Substitutions in a nanobody against Immunity protein 51

The target was Immunity protein 51 of a polymorphic toxin system from Actinomycetes.

Target sequence: MVTEADFAAFTAVSLVQGSTSNSVIFSPGGSTDRHTLGVFAEAGLEGGGYDWQGAVHALALDRDEDLPNRFRFDSEAGMFCAYGTDLAALHAVAGLVEELIADEALLRASLVKAGEKDLLD

Starting nanobody, numbered sequentially along the chain: QVQLVESGGGLVQAEGSLRLSCLVSGDVLRLNIMGWYRQAPGKQREFVARITGRGRTKYADSVRGRFTISKDNSKKTLYLQMGSLQPEDTAVYYCRLLDSGSYWGQGTQVTVSS

This is the structural model for those sequences.
Amino acid sequence: MVTEADFAAFTAVSLVQGSTSNSVIFSPGGSTDRHTLGVFAEAGLEGGGYDWQGAVHALALDRDEDLPNRFRFDSEAGMFCAYGTDLAALHAVAGLVEELIADEALLRASLVKAGEKDLLD
Amino acid sequence: QVQLVESGGGLVQAEGSLRLSCLVSGDVLRLNIMGWYRQAPGKQREFVARITGRGRTKYADSVRGRFTISKDNSKKTLYLQMGSLQPEDTAVYYCRLLDSGSYWGQGTQVTVSS
């Protein structure tokens, strides 16, 4: 069973627990992800929260087509946000963000797929 | 869990207009990427229009200029305004959450008579 303690190891992503749901949030443009800005620029994107949403969504569908049914997106220009009551799903989403930060080739491929699937804002 | 309920379909004369609604209920804070699809008898389901979280729109070529997609976050409702309707627009119309893999409405029938 996934608990809030399982989110402590993530470097860029934070869990925010609320009364009715929980959120995984990530504010792009900081020191943990600045190196990815070039990848977004290659795709004509600024690398904001909506762009990360598209990348994460495409990767999620590729890994587990049911995963996007277990949470919802609530991103803005300055913040990636996924929310829901399923901590295991949110933990998986947090892991995908961390993978994309760590692997520019994966990020690039995910952005291509996001464009093809019309997942970019 | 999330439910989508389409309404507003019916029988209309060619060149007429209809407005479809899709009410979203359940664990949804804000409408994000959503779309309309349609399926005519004996045909595969096809894309009609989608709208993003920021309100950017995209349309199938066959409906561009005649249909307008919109949403109202306060009412949790997606709309499709259909104008200049033709018999070829006859289909069951479905709404879908495009920011998820499997949430579809049950559809609303639109029939355009000549």

All structures and outcomes here were predicted by a model, not measured, and real binding may differ.

Scoring of Leu29Pro with Gly101Arg placed the variant far above the starting design in predicted binding. In CDR1, Leu29 had rested on target Tyr83 and hydrogen bonded to it through the backbone. Pro29 gave up that bond but lay against both Tyr83 and Asp74 of the target. In CDR3, Arg101 packed against target Asn69, replacing a backbone hydrogen bond from glycine. Elsewhere, binder Asp27 and Asp99 engaged target Arg72 and binder Arg56 reached target Asp121, while binder Asn32 and Thr52 lost hydrogen bonds. Adding a proline and removing a glycine may both have stiffened the loops, but their effects could not be separated. This variant became the baseline.

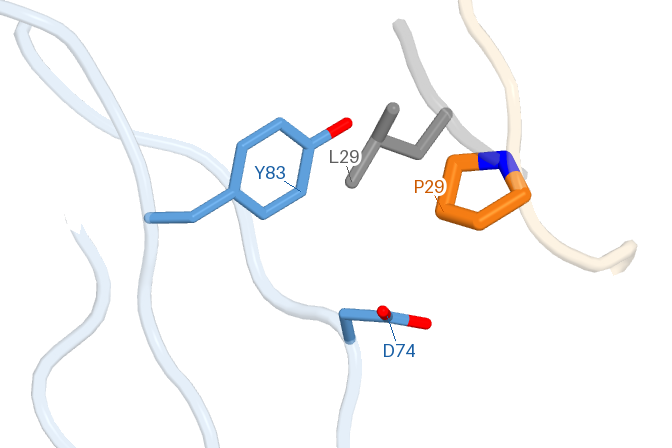
Leu29Pro beside target Asp74 and Tyr83, with the old side chain gray, the new one orange and target residues blue. Dashes in these pictures mark polar contacts in a single prediction; the text counts only contacts that most of the models share.

When the binder underwent Pro29Asn and Asn32Phe, its complex was predicted to form far less readily. In the baseline's CDR1, Pro29 had covered target Asp74 and Tyr83, and Asn32 had only grazed target Tyr50 and Gln53. The variant could not be placed reliably on the target. Losing the proline ring or crowding in a phenyl group might have been responsible. Neither substitution was kept.

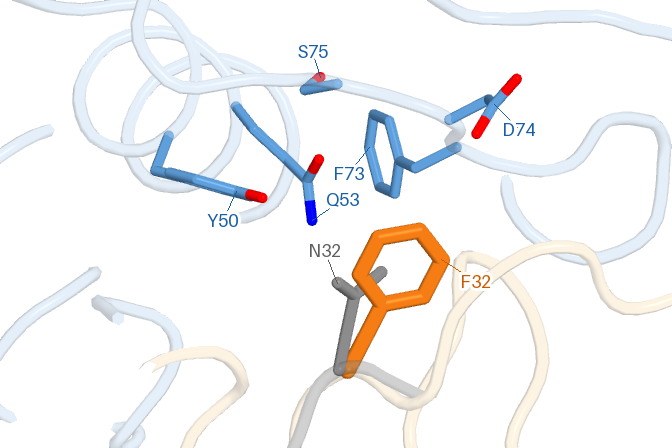
Asn32Phe laid onto the baseline pose, near target Tyr50, Gln53 and Phe73.

With Pro29Leu and Leu98Arg, the modelled affinity fell sharply. Leu29 still met target Tyr83 but no longer target Asp74. In CDR3, Leu98 had made only glancing contacts, whereas Arg98 hydrogen bonded to the backbone of target Asp118 and leaned on target Leu119. Binder Arg30 lost its bond to the backbone of target Ser75. The added contacts may have been outweighed by a looser CDR1 or by the cost of partly burying a charge. The baseline stood.

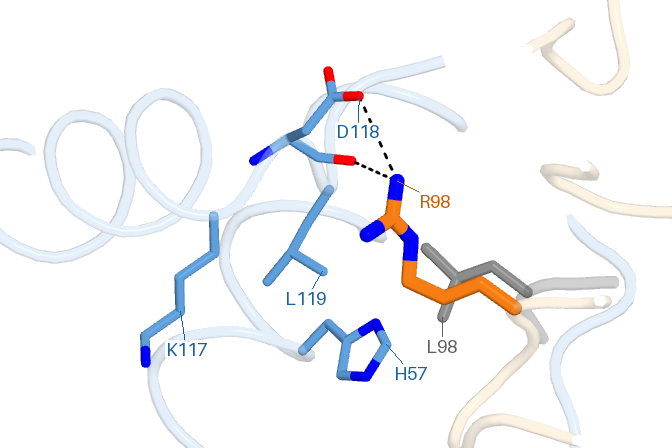
Leu98Arg with target His57, Lys117, Asp118 and Leu119.

Binding was examined for the variant carrying Asp27Thr and Arg101Tyr, and the computed result was a large loss relative to the baseline. The backbone of Asp27 in CDR1 had hydrogen bonded to target Arg72, but Thr27 held no lasting contact. Tyr101 preserved the packing on target Asn69 and extended it to Arg72. Both substitutions removed a charge, which could have mattered more than the extra aromatic contact. Both were dropped.

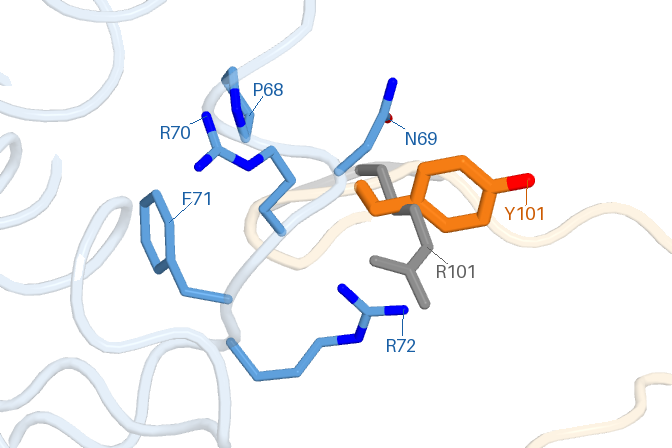
Arg101Tyr beside the target stretch from Pro68 to Arg72.

Predicted affinity for the variant with Arg56Ser and Arg101Gly went down steeply. Arg56 in CDR2 had hydrogen bonded to the backbone of target Asp121, and binder Arg101 had lain against target Asn69. No dependable complex emerged without them. Removing two positive charges plausibly weakened attraction to this acidic site, and glycine may also have loosened CDR3. Both arginines stayed.

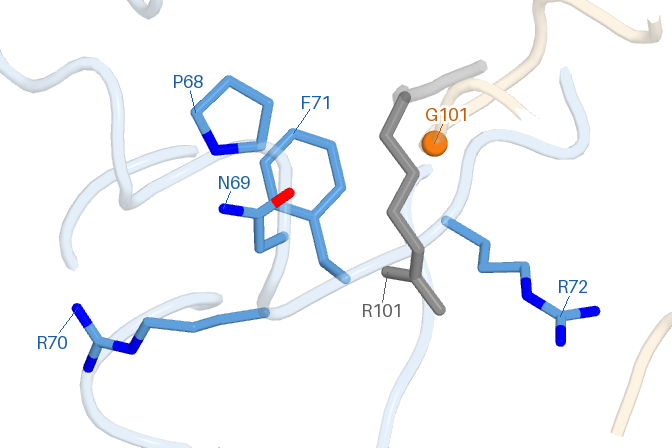
Arg101Gly laid onto the baseline pose, beside target Pro68 through Arg72.

Scoring of Leu98Lys with Asp99Glu placed the variant about level with the baseline in predicted binding. Where Leu98 had hardly reached the target, Lys98 formed a salt bridge with target Asp118 and hydrogen bonds to the target backbone at Lys117 and Asp118. Glu99 kept the aspartate's bond to the backbone of target Phe73, but packed on that residue instead of target Arg72. Binder Arg30 exchanged target Asp74 and Ser75 for Tyr50 and Asp121. Gains and losses seemed to cancel, and the baseline was retained.

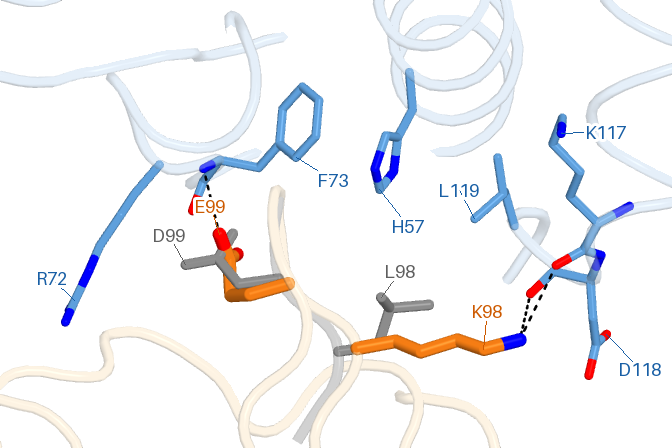
Leu98Lys and Asp99Glu with target Arg72, Phe73, Lys117 and Asp118.

When the binder underwent Arg54Lys and Asp99Leu, the complex was expected to form much less readily. Arg54 in CDR2 had held target Asp121 through a salt bridge, hydrogen bonds and packing, while binder Asp99 had engaged target Arg72 and Phe73. The model found no convincing arrangement for the variant. Lysine offers fewer hydrogen bond donors than arginine, and a leucine side chain offers no polar groups, so either substitution could have weakened an anchor. Neither was carried forward.

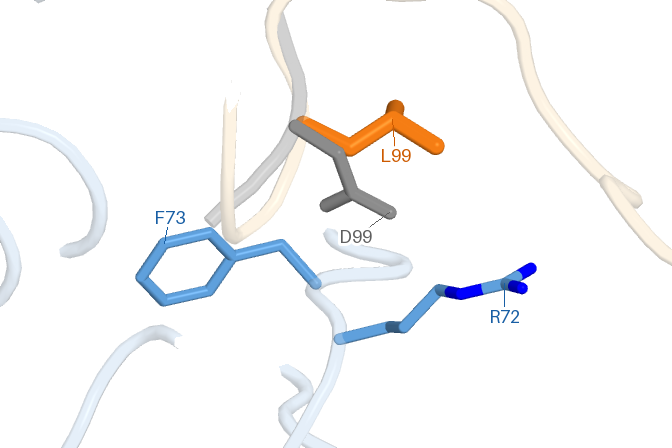
Asp99Leu laid onto the baseline pose, with target Arg72 and Phe73.

With Asp27Lys and Pro29Leu, the computed affinity fell far below the baseline's. These CDR1 positions had contacted target Arg72, Asp74 and Tyr83, and the variant's placement was too uncertain to assign new contacts. A lysine near target Arg72 might have been repelled. Every variant so far that removed Pro29 had also fared badly, though always alongside another substitution. The baseline was unchanged.

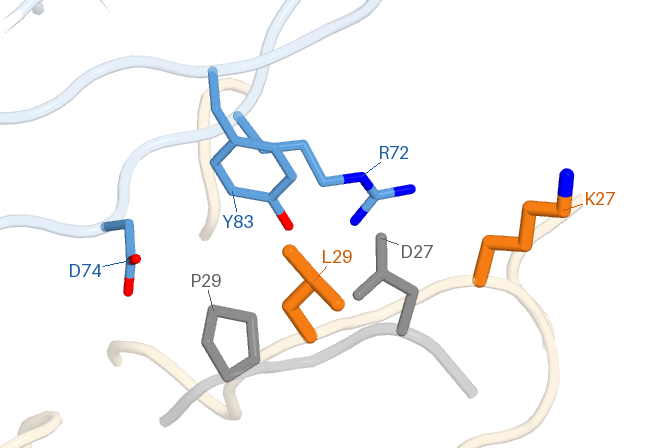
Asp27Lys and Pro29Leu with target Arg72, Asp74 and Tyr83.

Predicted affinity for the variant with Val28Phe and Gly53Gln went up. Val28 in CDR1 had only brushed target Arg72, whereas Phe28 packed against it, as aromatic rings often do with arginine. In CDR2, binder Gln53 kept the glycine's backbone hydrogen bond to target Asp121 and added a side chain against target Tyr50. Binder Arg54 also settled on that tyrosine and binder Thr52 regained its bond to target Asp121, although binder Arg30 and Arg56 each lost a hydrogen bond. Both larger side chains appeared to fill unused space, and neither could be credited alone. The pair joined Pro29 and Arg101 in the new baseline.

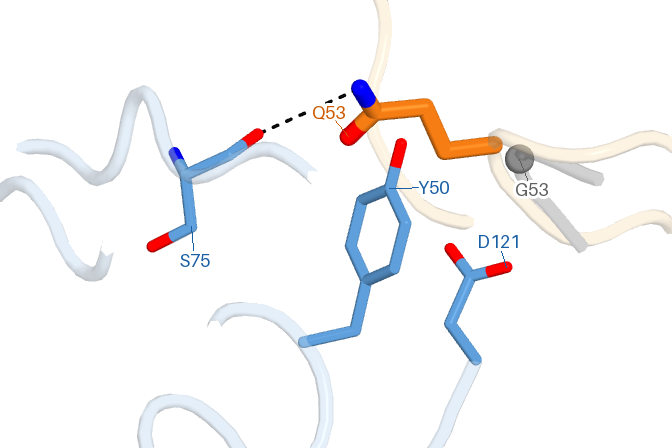
Gly53Gln with target Tyr50, Ser75 and Asp121.

Binding was examined for Lys58Arg with Asp99Glu, and the predicted result was a loss relative to the baseline. Lys58 in CDR2 had scarcely touched target Asp118, and Arg58 formed a salt bridge with it. Glu99 still bonded to the backbone of target Phe73 but again lost the packing on target Arg72, and binder Arg30 stopped packing on target Asp74. The longer acid may have fitted less well, this time without enough compensation. The variant was set aside.

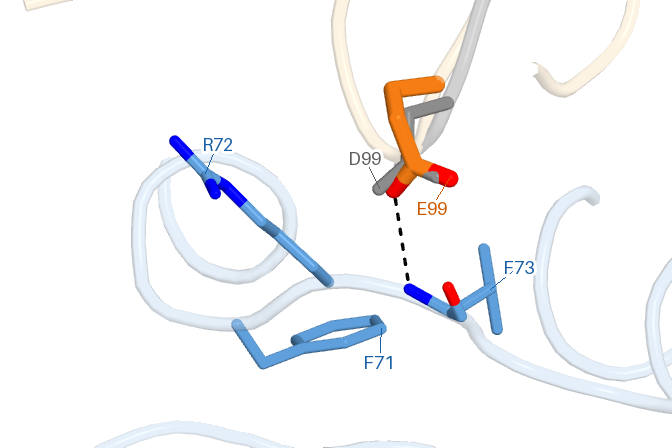
Asp99Glu with target Phe71, Arg72 and Phe73.

Scoring of Arg30Lys with Thr52Ser put predicted binding roughly level with the baseline. Arg30 in CDR1 had formed salt bridges with target Asp74 and Glu76. Lys30 kept the first and hydrogen bonded to the target backbone at Asp74 and Ser75. In CDR2, Ser52 reproduced the threonine's contacts with target Asp121, while binder Ile33 lost its packing on target Leu119. Preserving the positive charge and the hydroxyl was apparently sufficient, but the baseline was not replaced.

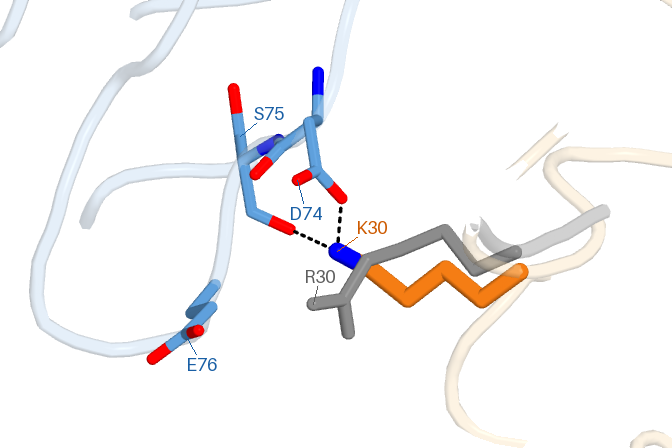
Arg30Lys with target Asp74, Ser75 and Glu76.

When the binder underwent Arg30Lys and Lys58Arg, the complex was predicted to form about as readily as before. Lys30 again paired with target Asp74 but not Glu76, and Arg58 turned a marginal contact with target Asp118 into a salt bridge. Binder Thr52 lost its hydrogen bond to target Asp121. Since Lys58Arg was tolerated here, Asp99Glu looked the likelier cause of the loss when those two were combined. The baseline remained in place.

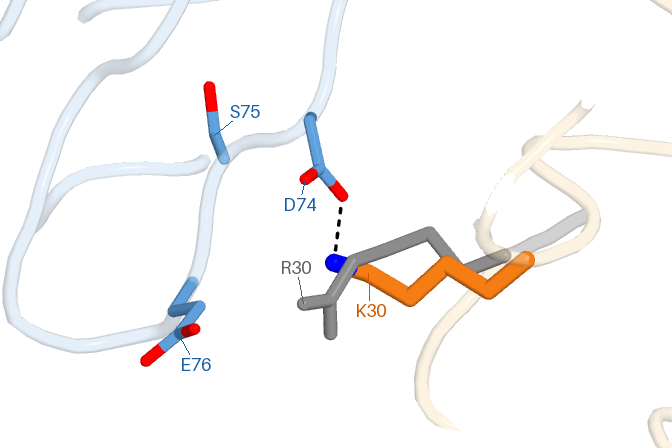
Arg30Lys beside the target loop from Asp74 to Glu76.

With Ile33Gly and Thr52Ser, the expected affinity fell substantially. Ile33 in CDR1 had made a hydrophobic contact with target Leu119, which glycine could not supply. Ser52 stayed against target Asp121 but lacked the threonine's hydrogen bond. Thr52Ser had been tolerated earlier, which pointed toward Ile33Gly. However, each lost contact had disappeared before without a net penalty, so contacts alone did not explain the result, and glycine may have unsettled the local fold. Both substitutions were discarded.

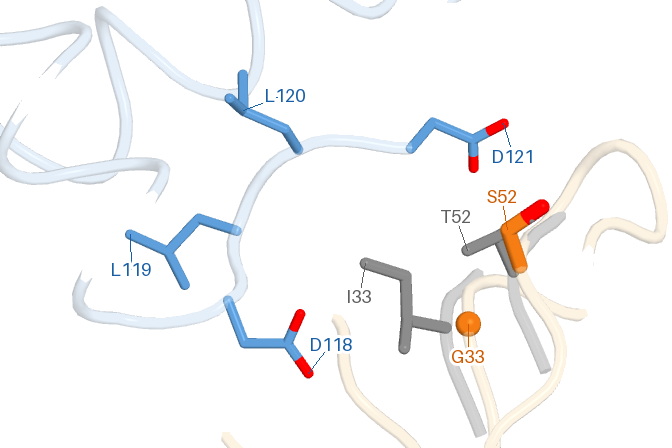
Ile33Gly and Thr52Ser beside target Asp118 through Asp121.

Binding was examined for Arg50Asn with Asp99Val, and the modelled result was a large loss. Binder Arg50 in CDR2 had formed a salt bridge with target Asp118, and binder Asp99 had met target Arg72 and the backbone of Phe73. The variant had no trustworthy docked structure. Neutral asparagine and nonpolar valine probably weakened two separate polar attachments at once. The baseline was kept.

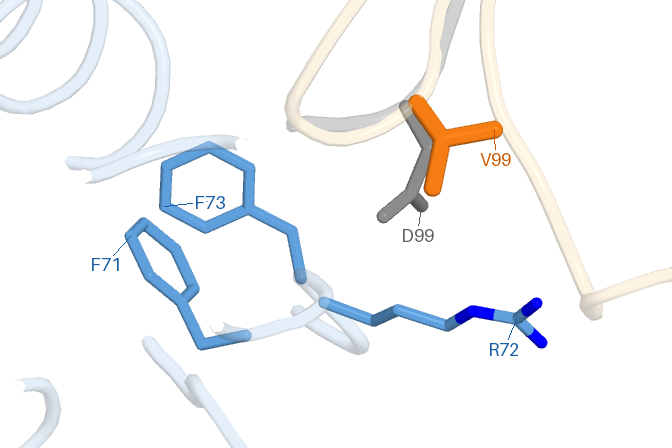
Asp99Val with target Phe71, Arg72 and Phe73.

Predicted affinity for the variant with Asp27Tyr and Phe28Leu stayed about the same. Tyr27 maintained the backbone hydrogen bond to target Arg72, and Leu28 packed on that arginine as phenylalanine had. Binder Tyr103 added a hydrogen bond to it as well. This suggested that binder position 27 did not strictly need a negative charge, nor position 28 an aromatic ring. With no clear gain, the pair was not adopted.

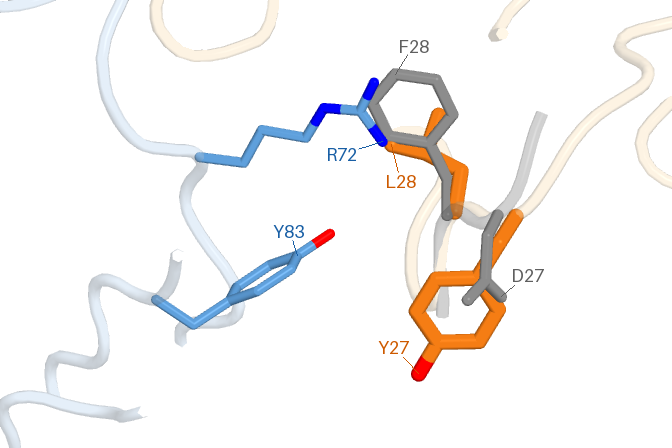
Asp27Tyr and Phe28Leu with target Arg72 and Tyr83.

Scoring of Pro29Arg with Asp99Ser placed the variant far below the baseline in predicted binding. The substitutions removed the ring lying on target Asp74 and Tyr83 and the acid beside target Arg72 and Phe73. No reliable pose showed what took their place. The result fitted a preference for proline at binder position 29 and an acid at 99, without separating the two. Neither substitution was retained.

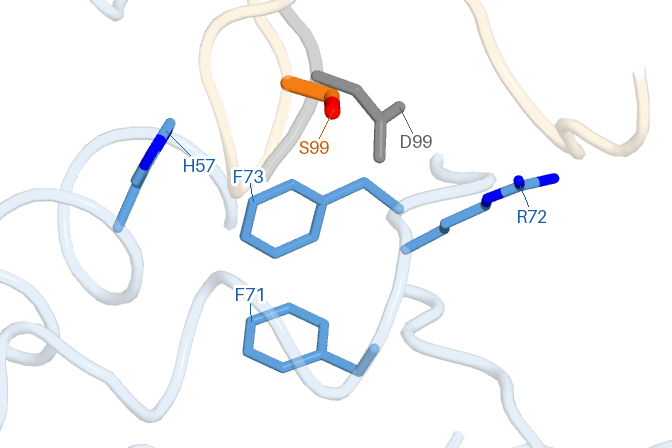
Asp99Ser laid onto the baseline pose, with target His57, Phe71, Arg72 and Phe73.

When the binder underwent Thr52Phe and Ser100Asn, the modelled complex formed far less readily. Phe52 lay on target Leu120 and Asp121 without the threonine's hydrogen bond, and neighbouring binder Gln53 lost its own bond to Asp121. In CDR3, Asn100 kept the serine's hydrogen bonds to target His57, Pro68 and Phe71, but traded packing on target Phe73 for Arg72, against which binder Asp99 no longer packed. Extra bulk at either site may have displaced neighbours, despite new contacts elsewhere. The baseline stood.

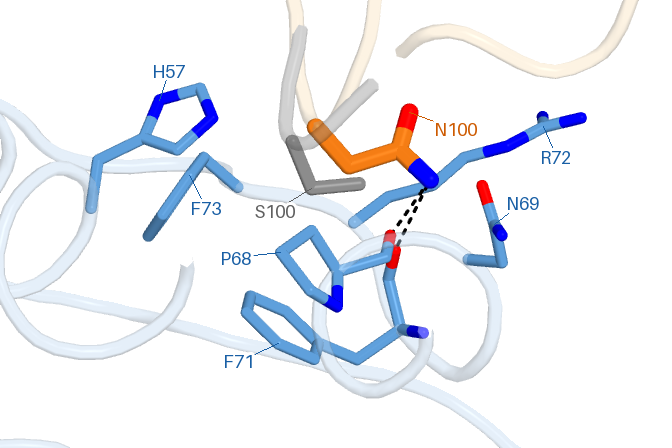
Ser100Asn with target His57, Pro68, Phe71, Arg72 and Phe73.

With Arg30Gly and Arg101Gly, the predicted affinity fell heavily. Gly30 had no stable contact where arginine had bridged to target Asp74 and Glu76. Gly101 only skimmed target Pro68 and Asn69 where arginine had packed on Asn69. Lost charge, lost packing and more flexible loops could all have contributed, and the variant was dropped.

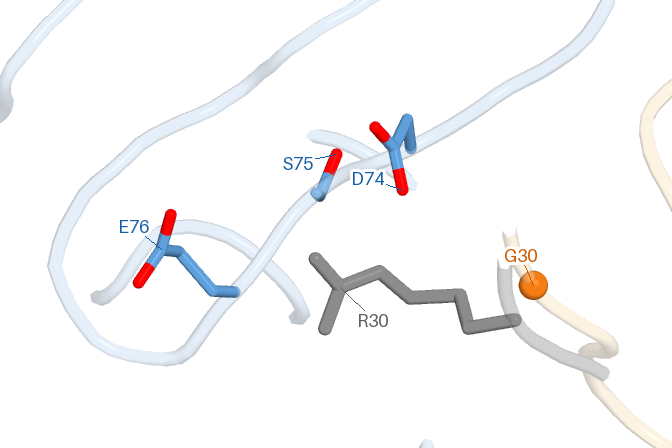
Arg30Gly with target Asp74, Ser75 and Glu76.

The best design overall carried Val28Phe, Leu29Pro, Gly53Gln and Gly101Arg. Its predicted binding was far better than the starting design's, and its interface was modelled with moderate confidence.

Final sequence: QVQLVESGGGLVQAEGSLRLSCLVSGDFPRLNIMGWYRQAPGKQREFVARITQRGRTKYADSVRGRFTISKDNSKKTLYLQMGSLQPEDTAVYYCRLLDSRSYWGQGTQVTVSS

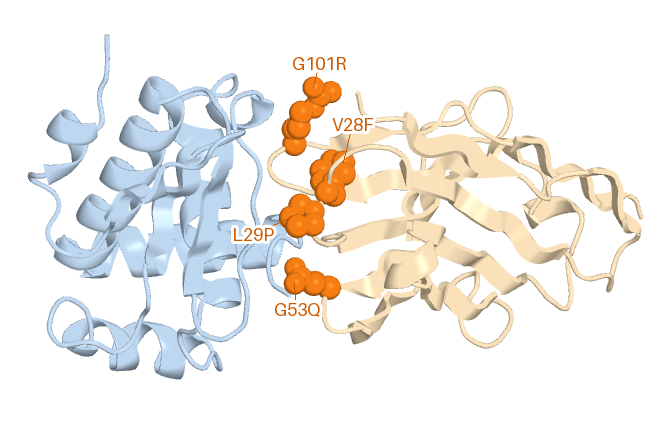
The whole final complex, with the target pale blue, the binder pale orange and side chains that differ from the start as orange spheres.

Because substitutions came in pairs, the preferences at single positions remained inferences. In CDR1, the predictions favored a sizeable hydrophobic residue at 28 against target Arg72, proline at 29 against target Asp74 and Tyr83, arginine or lysine at 30 facing target Asp74, and isoleucine at 33 near target Leu119. In CDR2, they favored arginines at 50 and 54 for target Asp118 and Asp121, a small hydroxyl side chain at 52, and glutamine at 53 against target Tyr50. In CDR3, they favored an acid at 99, preferably aspartate, beside target Arg72 and Phe73, a compact serine at 100 bonding to the target backbone, and arginine at 101 on target Asn69. They disfavored variants that replaced binder Pro29, removed the acid at 99, enlarged 52 and 100 together, or cut contacting side chains back to glycine.